User: The target is an HTH marR-type domain-containing protein.

Target sequence: MSEEREPIEVWRAMVETWKVWKKGVDKNLERINLGSTEYSILRYLTEEGSMPMVQMANNIMVTQGWITGLIDSMEGRKLVERTRSRDDRRVIELNITKEGSKVFERAKKVHLEYIENCIKHMDDETVNSTVKLLKDLRTNVENAEMPEIKLE

Starting minibinder: GIEAAIDYAIKEWPDDFEYLKKRYGEKNAREGFKSALIMAFGEDFDFDSVDAEELFADPGNRYSFSFYLSNVTQ

Computed backbone of the complex, before any changes:
């Protein structure tokens, strides 16, 4: 009996898993009044330091129009602040505040605990194999050629 | 144009819009959908050149928009 290979099921499983997991991550962070994008902004500022608003928009792949409204909200909550760059006063730098750092450290713990709970039934071998599989797949996708489309 | 595309996208992804609206208000929720459109199709894309329904009938366009919308809703 030949073994059937269903490549499309790999694609479908990944998309469905991401959608469900993303929803869970968002719902979990909402419990501490934080959106996933707000979490990412705090993480970038913590890990990479202060940066121009345009750089943050590029990092999270959104428009400046959207990020400006999001930053207004976060500034009202005292999580971040905007200052003019010392090197170029036309540049607005985004900075994490002391309160923002406290919120991020709590959010990081809350996020990690949820992720650990999601995978608690997987033994270490399975976790490590899954990570390796996904990293290898990412590389294959990045290198994949687009097949030629034959049009009428 | 782009406002019609935003309106159509809101109808097609109502749960995402309600999430953004509840968290950030209606104005910013629309900006988020606009962000996803601009990122998916390009800042110079002529939204007047195509009907929004026709634009989103293409599965590739739907996928691209959905991806960039996730950057807004995550």
């Amino acid at each position: 009996m030949s073994e059937e290979r269903e490549p499309i099921e790999v694609w479908r499983a990944m998309v469905e898993t991401w959608k469900v997991w993303k929803k869970g991550v968002d719902k979990n962070l909402e419990r501490i009044n934080l959106g996933s994008t707000e979490y990412s902004i705090l993480r970038y500022l913590t890990e990479e330091g202060s940066m121009p608003m345009v750089q943050m928009a590029n990092n999270i792949m959104v428009t400046q129009g959207w990020i400006t409204g999001l930053i207004d909200s976060m500034e009202g909550r005292k999580l971040v602040e905007r200052t003019r760059s010392r090197d170029d006063r036309r540049v607005i730098e985004l900075n994490i505040t002391k309160e923002g750092s406290k919120v991020f450290e709590r959010a990081k713990k809350v996020h990690l605990e949820y992720i650990e709970n999601c995978i608690k039934h997987m033994d270490d071998e399975t976790v490590n194999s899954t990570v390796k599989l996904l990293k290898d797949l990412r590389t294959n996708v990045e290198n994949a050629e687009m097949p030629e489309i034959k049009l009428e | 144009g782009i406002e019609a595309a935003i309106d159509y996208a809101i109808k097609e992804w109502p749960d995402d819009f309600e999430y953004l609206k509840k968290r950030y208000g209606e104005k910013n929720a629309r900006e988020g959908f606009k962000s996803a459109l601009i990122m998916a199709f390009g800042e110079d894309f002529d939204f007047d050149s195509v009907d929004a329904e026709e634009l989103f009938a293409d599965p590739g366009n739907r996928y691209s928009f959905s991806f960039y919308l996730s950057n807004v809703t995550q």

Model: Every structure and outcome here comes from prediction, with no binding measured.

User: Take serine 35 to asparagine and serine 70 to tyrosine in the binder. Ser35, in helix 3, hydrogen-bonds to the target's Thr63 and touches its Trp66; Ser70, in helix 5, meets its Lys22. How would this variant fare?

Model: Likely worse than the start, which remains the incumbent. No reliable pose emerges; larger side chains may crowd these sites. Throughout, mutated residues are the binder's and their contact partners the target's.

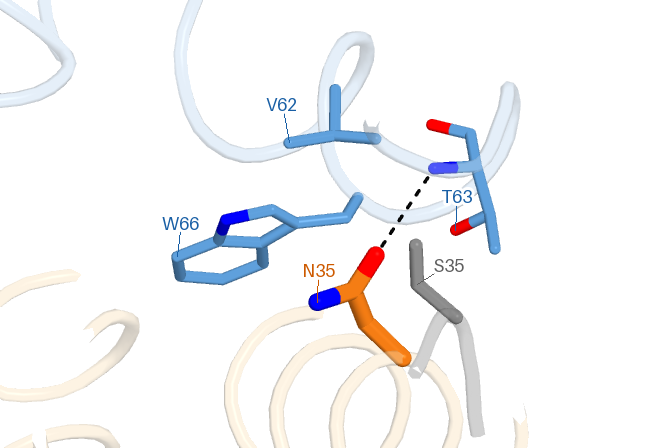
Serine 35 to asparagine near Thr63 and Trp66, with the old side chain gray, the new orange and target residues blue. Throughout, dashed lines are the polar contacts of just the one model drawn; the text goes by what most predictions agree on, which may be fewer bonds.

User: Would binding suffer with arginine 23 to glutamine, glutamate 31 to lysine, valine 72 to histidine and glutamine 74 to histidine? Arg23, in helix 2, salt-bridges Glu38. Glu31 and Val72 touch Trp66, and the tail's Gln74 hydrogen-bonds to Ser36 and Thr37.

Model: Yes, predicted binding suffers. Placement becomes uncertain, perhaps because Trp66 gains less suitable neighbors.

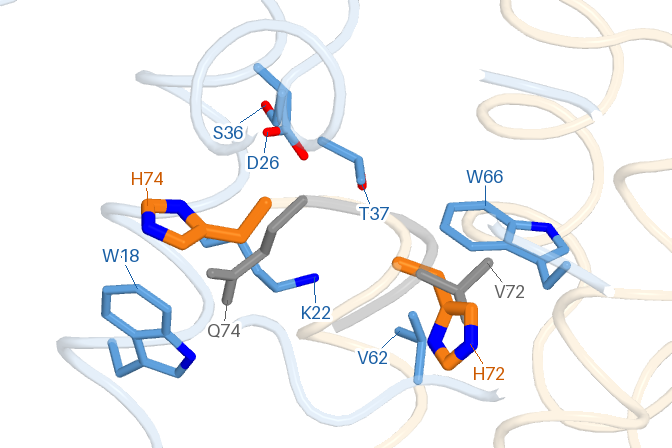
Glutamine 74 and valine 72 to histidine, near Thr37 and Trp66.

User: Keep or drop arginine 23 to tryptophan, tyrosine 24 to phenylalanine and tyrosine 63 to leucine? Arg23 and Tyr24 both bond to Glu38, Tyr24 also lies against Trp66 and Leu70, and Tyr63 grazes Trp11.

Model: Drop it; modelled binding weakens. With no dependable pose, the cause is unclear, though tryptophan may be too bulky.

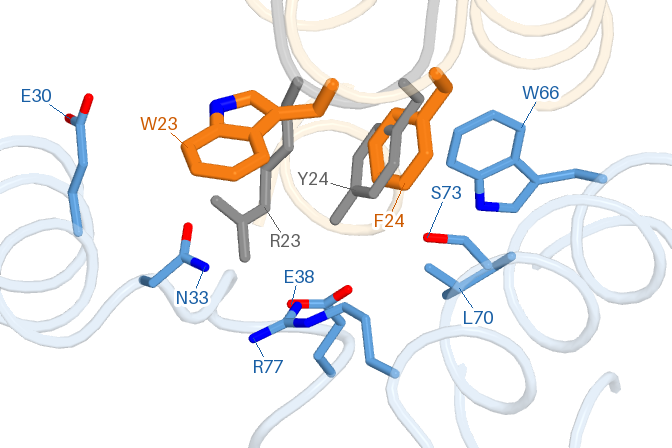
Tyrosine 24 to phenylalanine and arginine 23 to tryptophan, near Glu38 and Trp66.

User: How would tyrosine 24 to phenylalanine fare with glycine 32 to alanine and serine 35 to alanine? All three originals touch Trp66, Gly32 only lightly.

Model: Likely worse than the incumbent, and without a settled pose. Alanine lacks the hydroxyl that Ser35 offers Thr63, a possible cause.

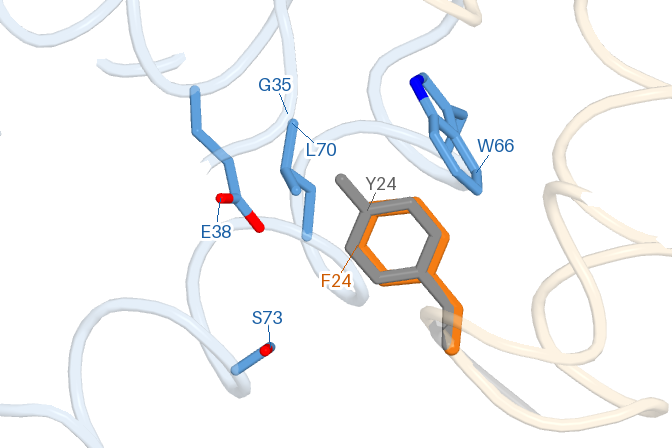
Tyrosine 24 to phenylalanine, overlaid on the earlier pose near Glu38 and Trp66.

User: Would arginine 23 to isoleucine, glutamate 31 to isoleucine and glutamine 74 to tyrosine hurt? The originals meet Glu38, Trp66 and Thr37, respectively.

Model: Yes, binding is expected to suffer. The model cannot place this more hydrophobic variant confidently, leaving the cause open.

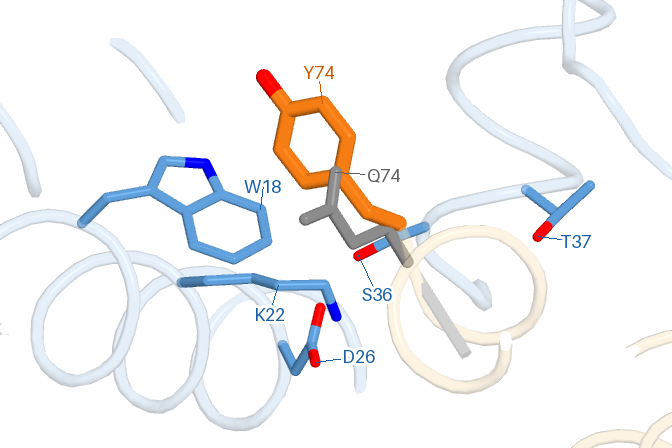
Glutamine 74 to tyrosine, near Lys22, Ser36 and Thr37.

User: Would you keep serine 35 to glycine, serine 70 to lysine and glutamine 74 to glutamate? Ser35 bonds to Thr63; the others rest against Lys22.

Model: Drop it; predicted binding falls, with no trustworthy pose. Glycine may loosen helix 3, and the new lysine could repel the target's Lys22.

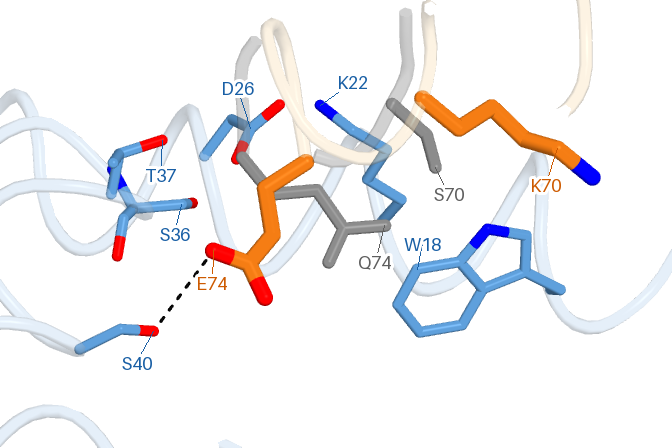
Glutamine 74 to glutamate and serine 70 to lysine, near Trp18 and Lys22.

User: How about arginine 23 to lysine, methionine 39 to lysine, phenylalanine 67 to leucine and glutamine 74 to glutamate? Met39, in helix 3, packs against Met61 and Val62. Phe67 brushes Met61, while Arg23 and Gln74 bond to Glu38 and Thr37, respectively.

Model: Likely worse than the incumbent. The pose is uncertain; a charge at 39 may suit that greasy patch poorly.

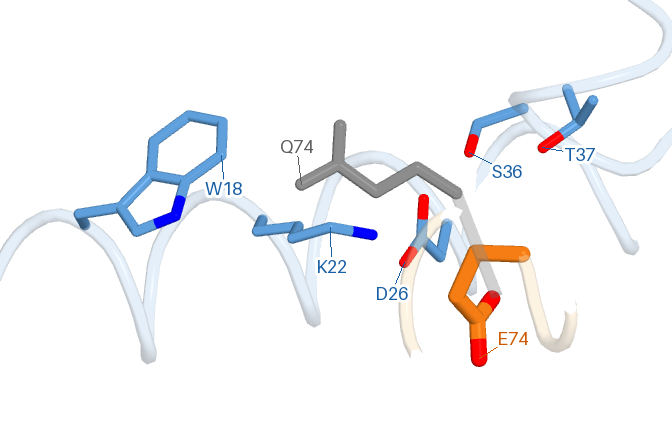
Glutamine 74 to glutamate, near Lys22, Ser36 and Thr37.

User: Would binding suffer with asparagine 28 to tyrosine, methionine 39 to arginine, tyrosine 63 to alanine and phenylalanine 67 to tryptophan? Beyond Met39's packing, these only skim the target: Asn28 at Trp66 and Gly69, Tyr63 at Trp11, Phe67 at Met61.

Model: Yes, in the prediction, which finds no firm pose. Charge beside Met61 is again a suspect.

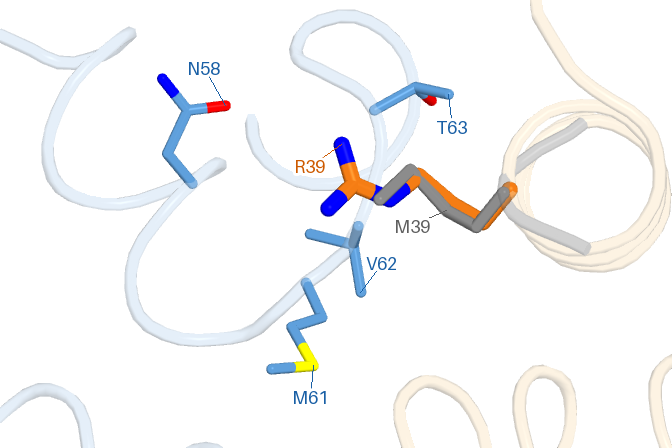
Methionine 39 to arginine, near Met61 and Val62.

User: Keep or drop leucine 20 to valine, arginine 23 to glutamate, tyrosine 63 to arginine and phenylalanine 67 to arginine? Leu20, in helix 2, leans on Trp66; the others meet Glu38, Trp11 and Met61, respectively.

Model: Drop it; computed binding weakens and placement is unreliable. Valine may fall short of Trp66, and glutamate could repel Glu38.

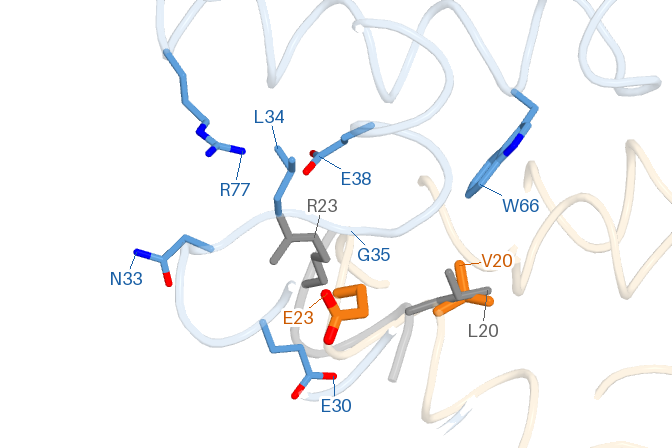
Arginine 23 to glutamate and leucine 20 to valine, near Glu38 and Trp66.

User: How would tyrosine 24 to lysine, isoleucine 38 to leucine and asparagine 71 to phenylalanine fare? Tyr24 covers Trp66 and Leu70, Ile38 touches Thr63, and Asn71's backbone bonds to Thr37.

Model: Likely worse than the incumbent. No convincing pose appears; lysine may poorly replace a ring against those hydrophobic residues.

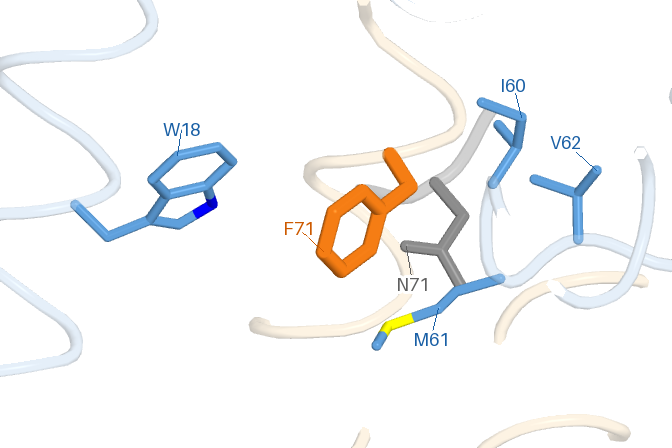
Asparagine 71 to phenylalanine, near Trp18, Ile60 and Met61.

User: Would arginine 23 to lysine with methionine 39 to threonine hurt? The originals meet Glu38 and the Met61–Val62 patch, respectively.

Model: Yes, modelled binding suffers, and the pose is unresolved. Lysine preserves the charge, so threonine's short reach seems likelier to matter, though neither mutation is isolated.

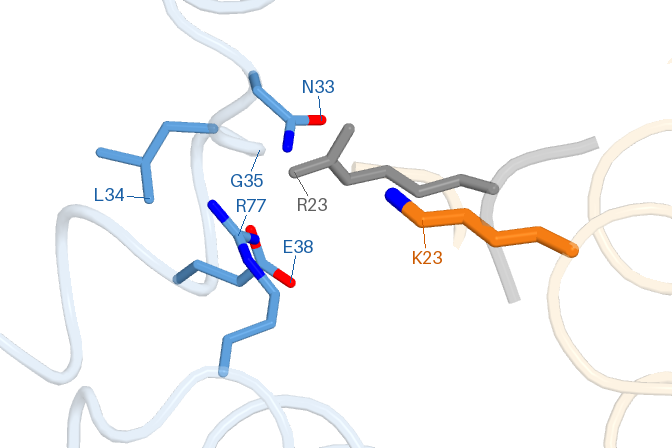
Arginine 23 to lysine, near Asn33 and Glu38.

User: Would you keep tyrosine 24 to arginine, glutamate 31 to glycine and glutamine 74 to glutamate? The first two originals flank Trp66; Gln74 bonds to Ser36 and Thr37.

Model: Drop it; weaker binding is predicted, with no secure placement. Trp66 plausibly loses packing from both neighbors.

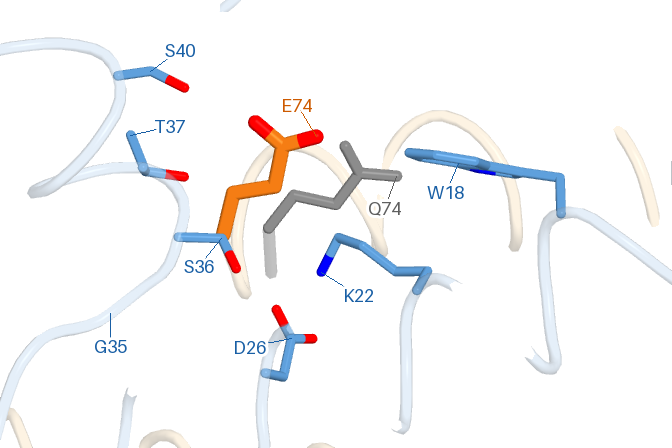
Glutamine 74 to glutamate, near Asp26, Ser36 and Thr37.

User: How would glutamate 31 and glycine 32 to phenylalanine fare with isoleucine 38 to histidine and asparagine 71 to leucine? The first two sit by Trp66, Ile38 by Thr63, Asn71 by Thr37.

Model: Likely worse than the incumbent. The pose is doubtful; adjacent rings may overcrowd helix 3.

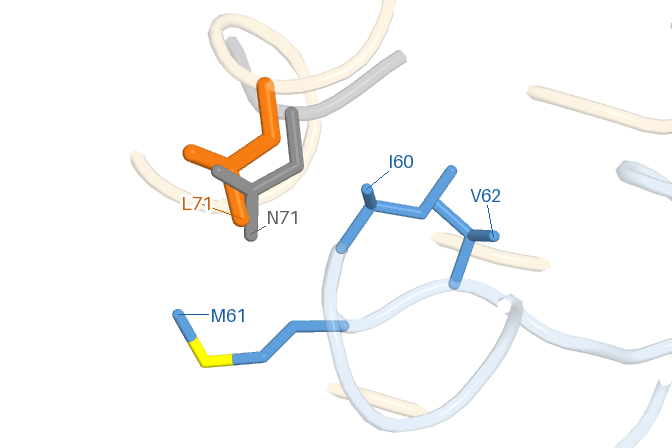
Asparagine 71 to leucine, overlaid on the earlier pose near Ile60 and Met61.

User: Would binding suffer with methionine 39 to tyrosine, threonine 73 to serine and glutamine 74 to arginine? Met39 touches Met61 and Val62, Thr73 grazes Asp26, and Gln74 meets Lys22, Ser36 and Thr37.

Model: No, predicted binding improves, making this the incumbent. Tyr39 keeps methionine's packing, extends it to Thr63 and hydrogen-bonds to Val62's backbone. Ser73 brushes Lys22, while Arg74 rests on Asp26 and bonds through its backbone to Ser36 and Thr37. Tyrosine's combination of hydrophobic ring and hydroxyl plausibly helps, but the mutations share the credit.

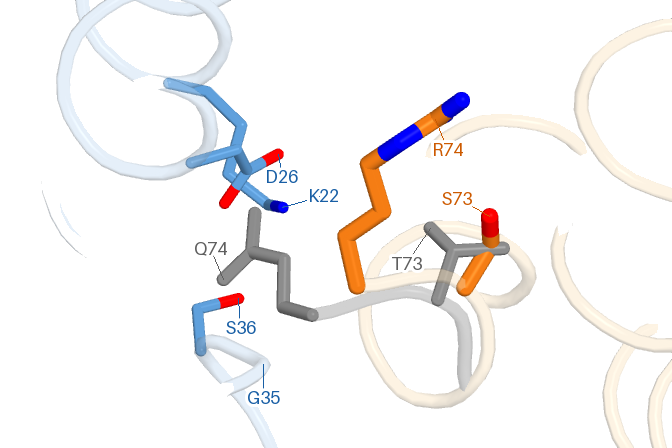
Glutamine 74 to arginine and threonine 73 to serine near Lys22 and Asp26, with the old binder overlaid on the new pose.

User: Keep or drop tyrosine 39 to asparagine, with serine 70, asparagine 71 and valine 72 to leucine? Tyr39 spans Met61 to Thr63, Ser70 now touches Trp18, Asn71 bonds to Thr37 and Ile60, and Val72 meets Trp66.

Model: Drop it; predicted binding is far worse, with no credible pose. Losing Tyr39's ring and Asn71's side-chain bond to Ile60 could both contribute.

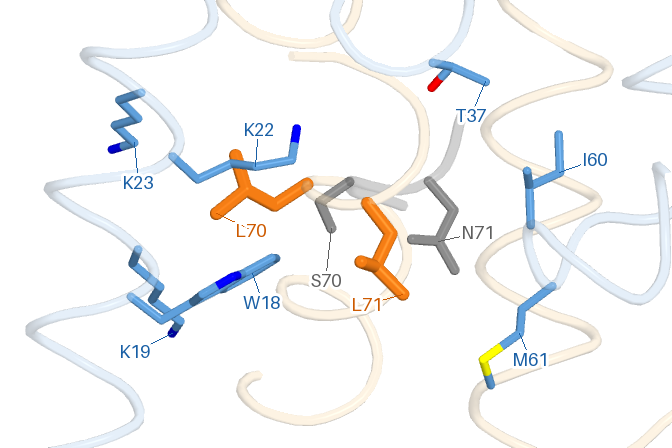
Serine 70 and asparagine 71 to leucine, near Trp18, Lys22 and Ile60.

User: How would arginine 23 to leucine, tyrosine 24 to phenylalanine, tyrosine 63 to valine and serine 66 to alanine fare? Arg23 bonds to Asn33 and Glu38 but sits near positive Arg77. Tyr24 bonds to Glu38, Tyr63 touches Trp11, and Ser66 has no stable partner.

Model: Likely better, so it becomes the incumbent. Leu23 makes no lasting contact, Phe24 lies against Gly69 and Leu70, Val63 meets Trp11 and Val15, and Ala66 brushes Trp18. The binder's Arg74 leaves Asp26 and Ser36 for Asn33 and Glu38, perhaps taking over Arg23's role. Phe24 also appeared in weaker variants, so its accompanying mutations evidently matter.

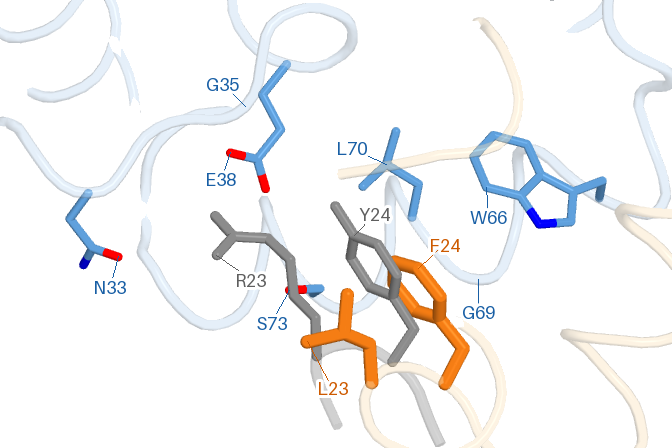
Tyrosine 24 to phenylalanine and arginine 23 to leucine, near Glu38, Trp66 and Leu70.

User: Would aspartate 16 to lysine and alanine 57 to aspartate hurt? These sit in helices 2 and 4, without consistent target contact.

Model: No, modelled binding improves, and this becomes the incumbent. Neither new residue engages the target steadily. The binder's Tyr39 regains packing against Thr63, but the contacts do not explain how these mutations help.

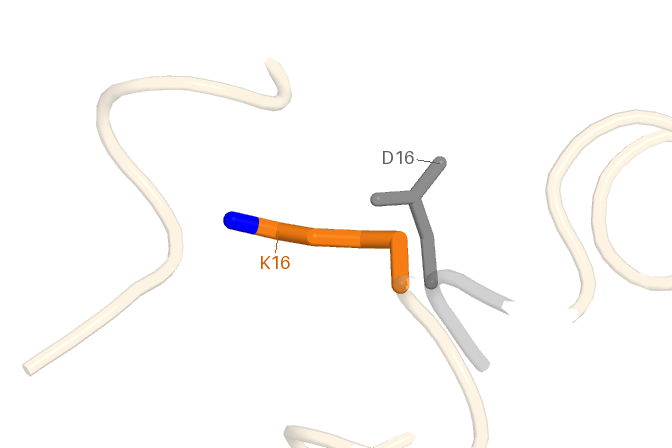
Aspartate 16 to lysine, with no target residue close enough to draw.

User: Would you keep glutamate 31 to lysine with arginine 74 to lysine? Glu31 skims Gly65 and Trp66. Arg74, though near Arg77, salt-bridges Glu38 and hydrogen-bonds to Asn33 and Thr37.

Model: Drop it; predicted binding is far worse. Neither lysine holds a contact and the pose shifts, separating the binder's Phe24 from Trp66 and its Ile38 from Thr63. Lysine may be unable to reproduce arginine's branching hydrogen bonds, though the charge reversal at 31 could also be responsible.

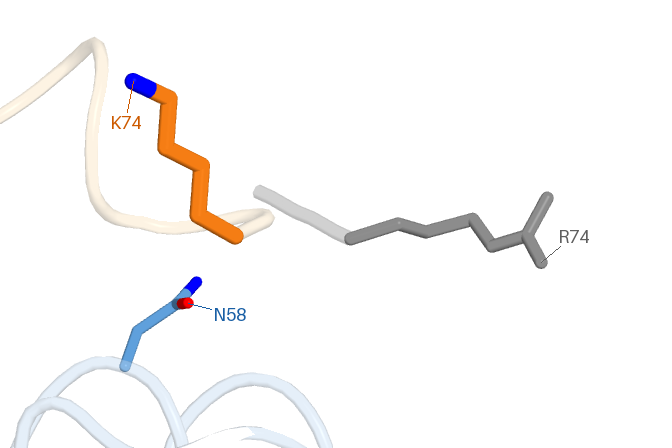
Arginine 74 to lysine near Asn58, with the old binder overlaid on the new pose.

User: Which design is best overall?

Model: The incumbent carrying Lys16 and Asp57, predicted to bind far better than the start, with a confident interface.

Final sequence: GIEAAIDYAIKEWPDKFEYLKKLFGEKNAREGFKSALIYAFGEDFDFDSVDAEELFDDPGNRVSFAFYLSNVSR

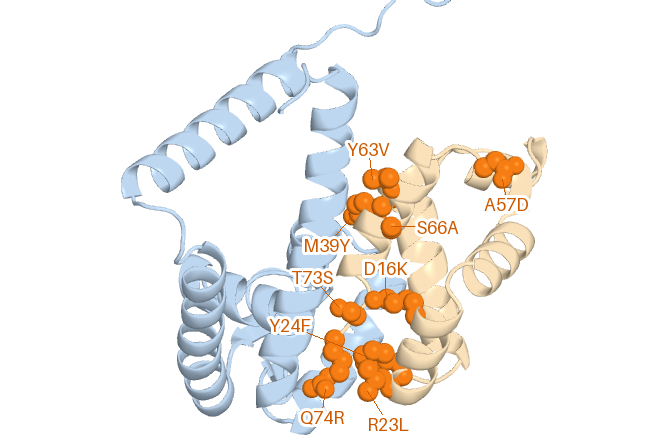
The whole final complex, target pale blue and binder pale orange, with side chains changed from the start as orange spheres.

User: What does this target want from a binder?

Model: The predictions favor hydrophobic cover for the target's Trp66, supplied by binder Leu20, Phe24 and Val72. Along the target's Met61 to Thr63, they favor binder Tyr39 for packing and a backbone hydrogen bond, supported by Ser35's small hydroxyl, Ile38 and Tyr68. In the binder's helix 5, nonpolar Val63 meets the target's Trp11 and Val15, while Phe67 and small Ser70 meet its Trp18. Polar binder Asn71, Ser73 and Arg74 bond to the target's Thr37, with Arg74 also engaging Asn33 and Glu38.

They disfavor charged or short side chains at binder position 39, charges at 24, and replacing Ser35, Asn71 or Arg74. Because every variant combines mutations, these preferences remain inferences.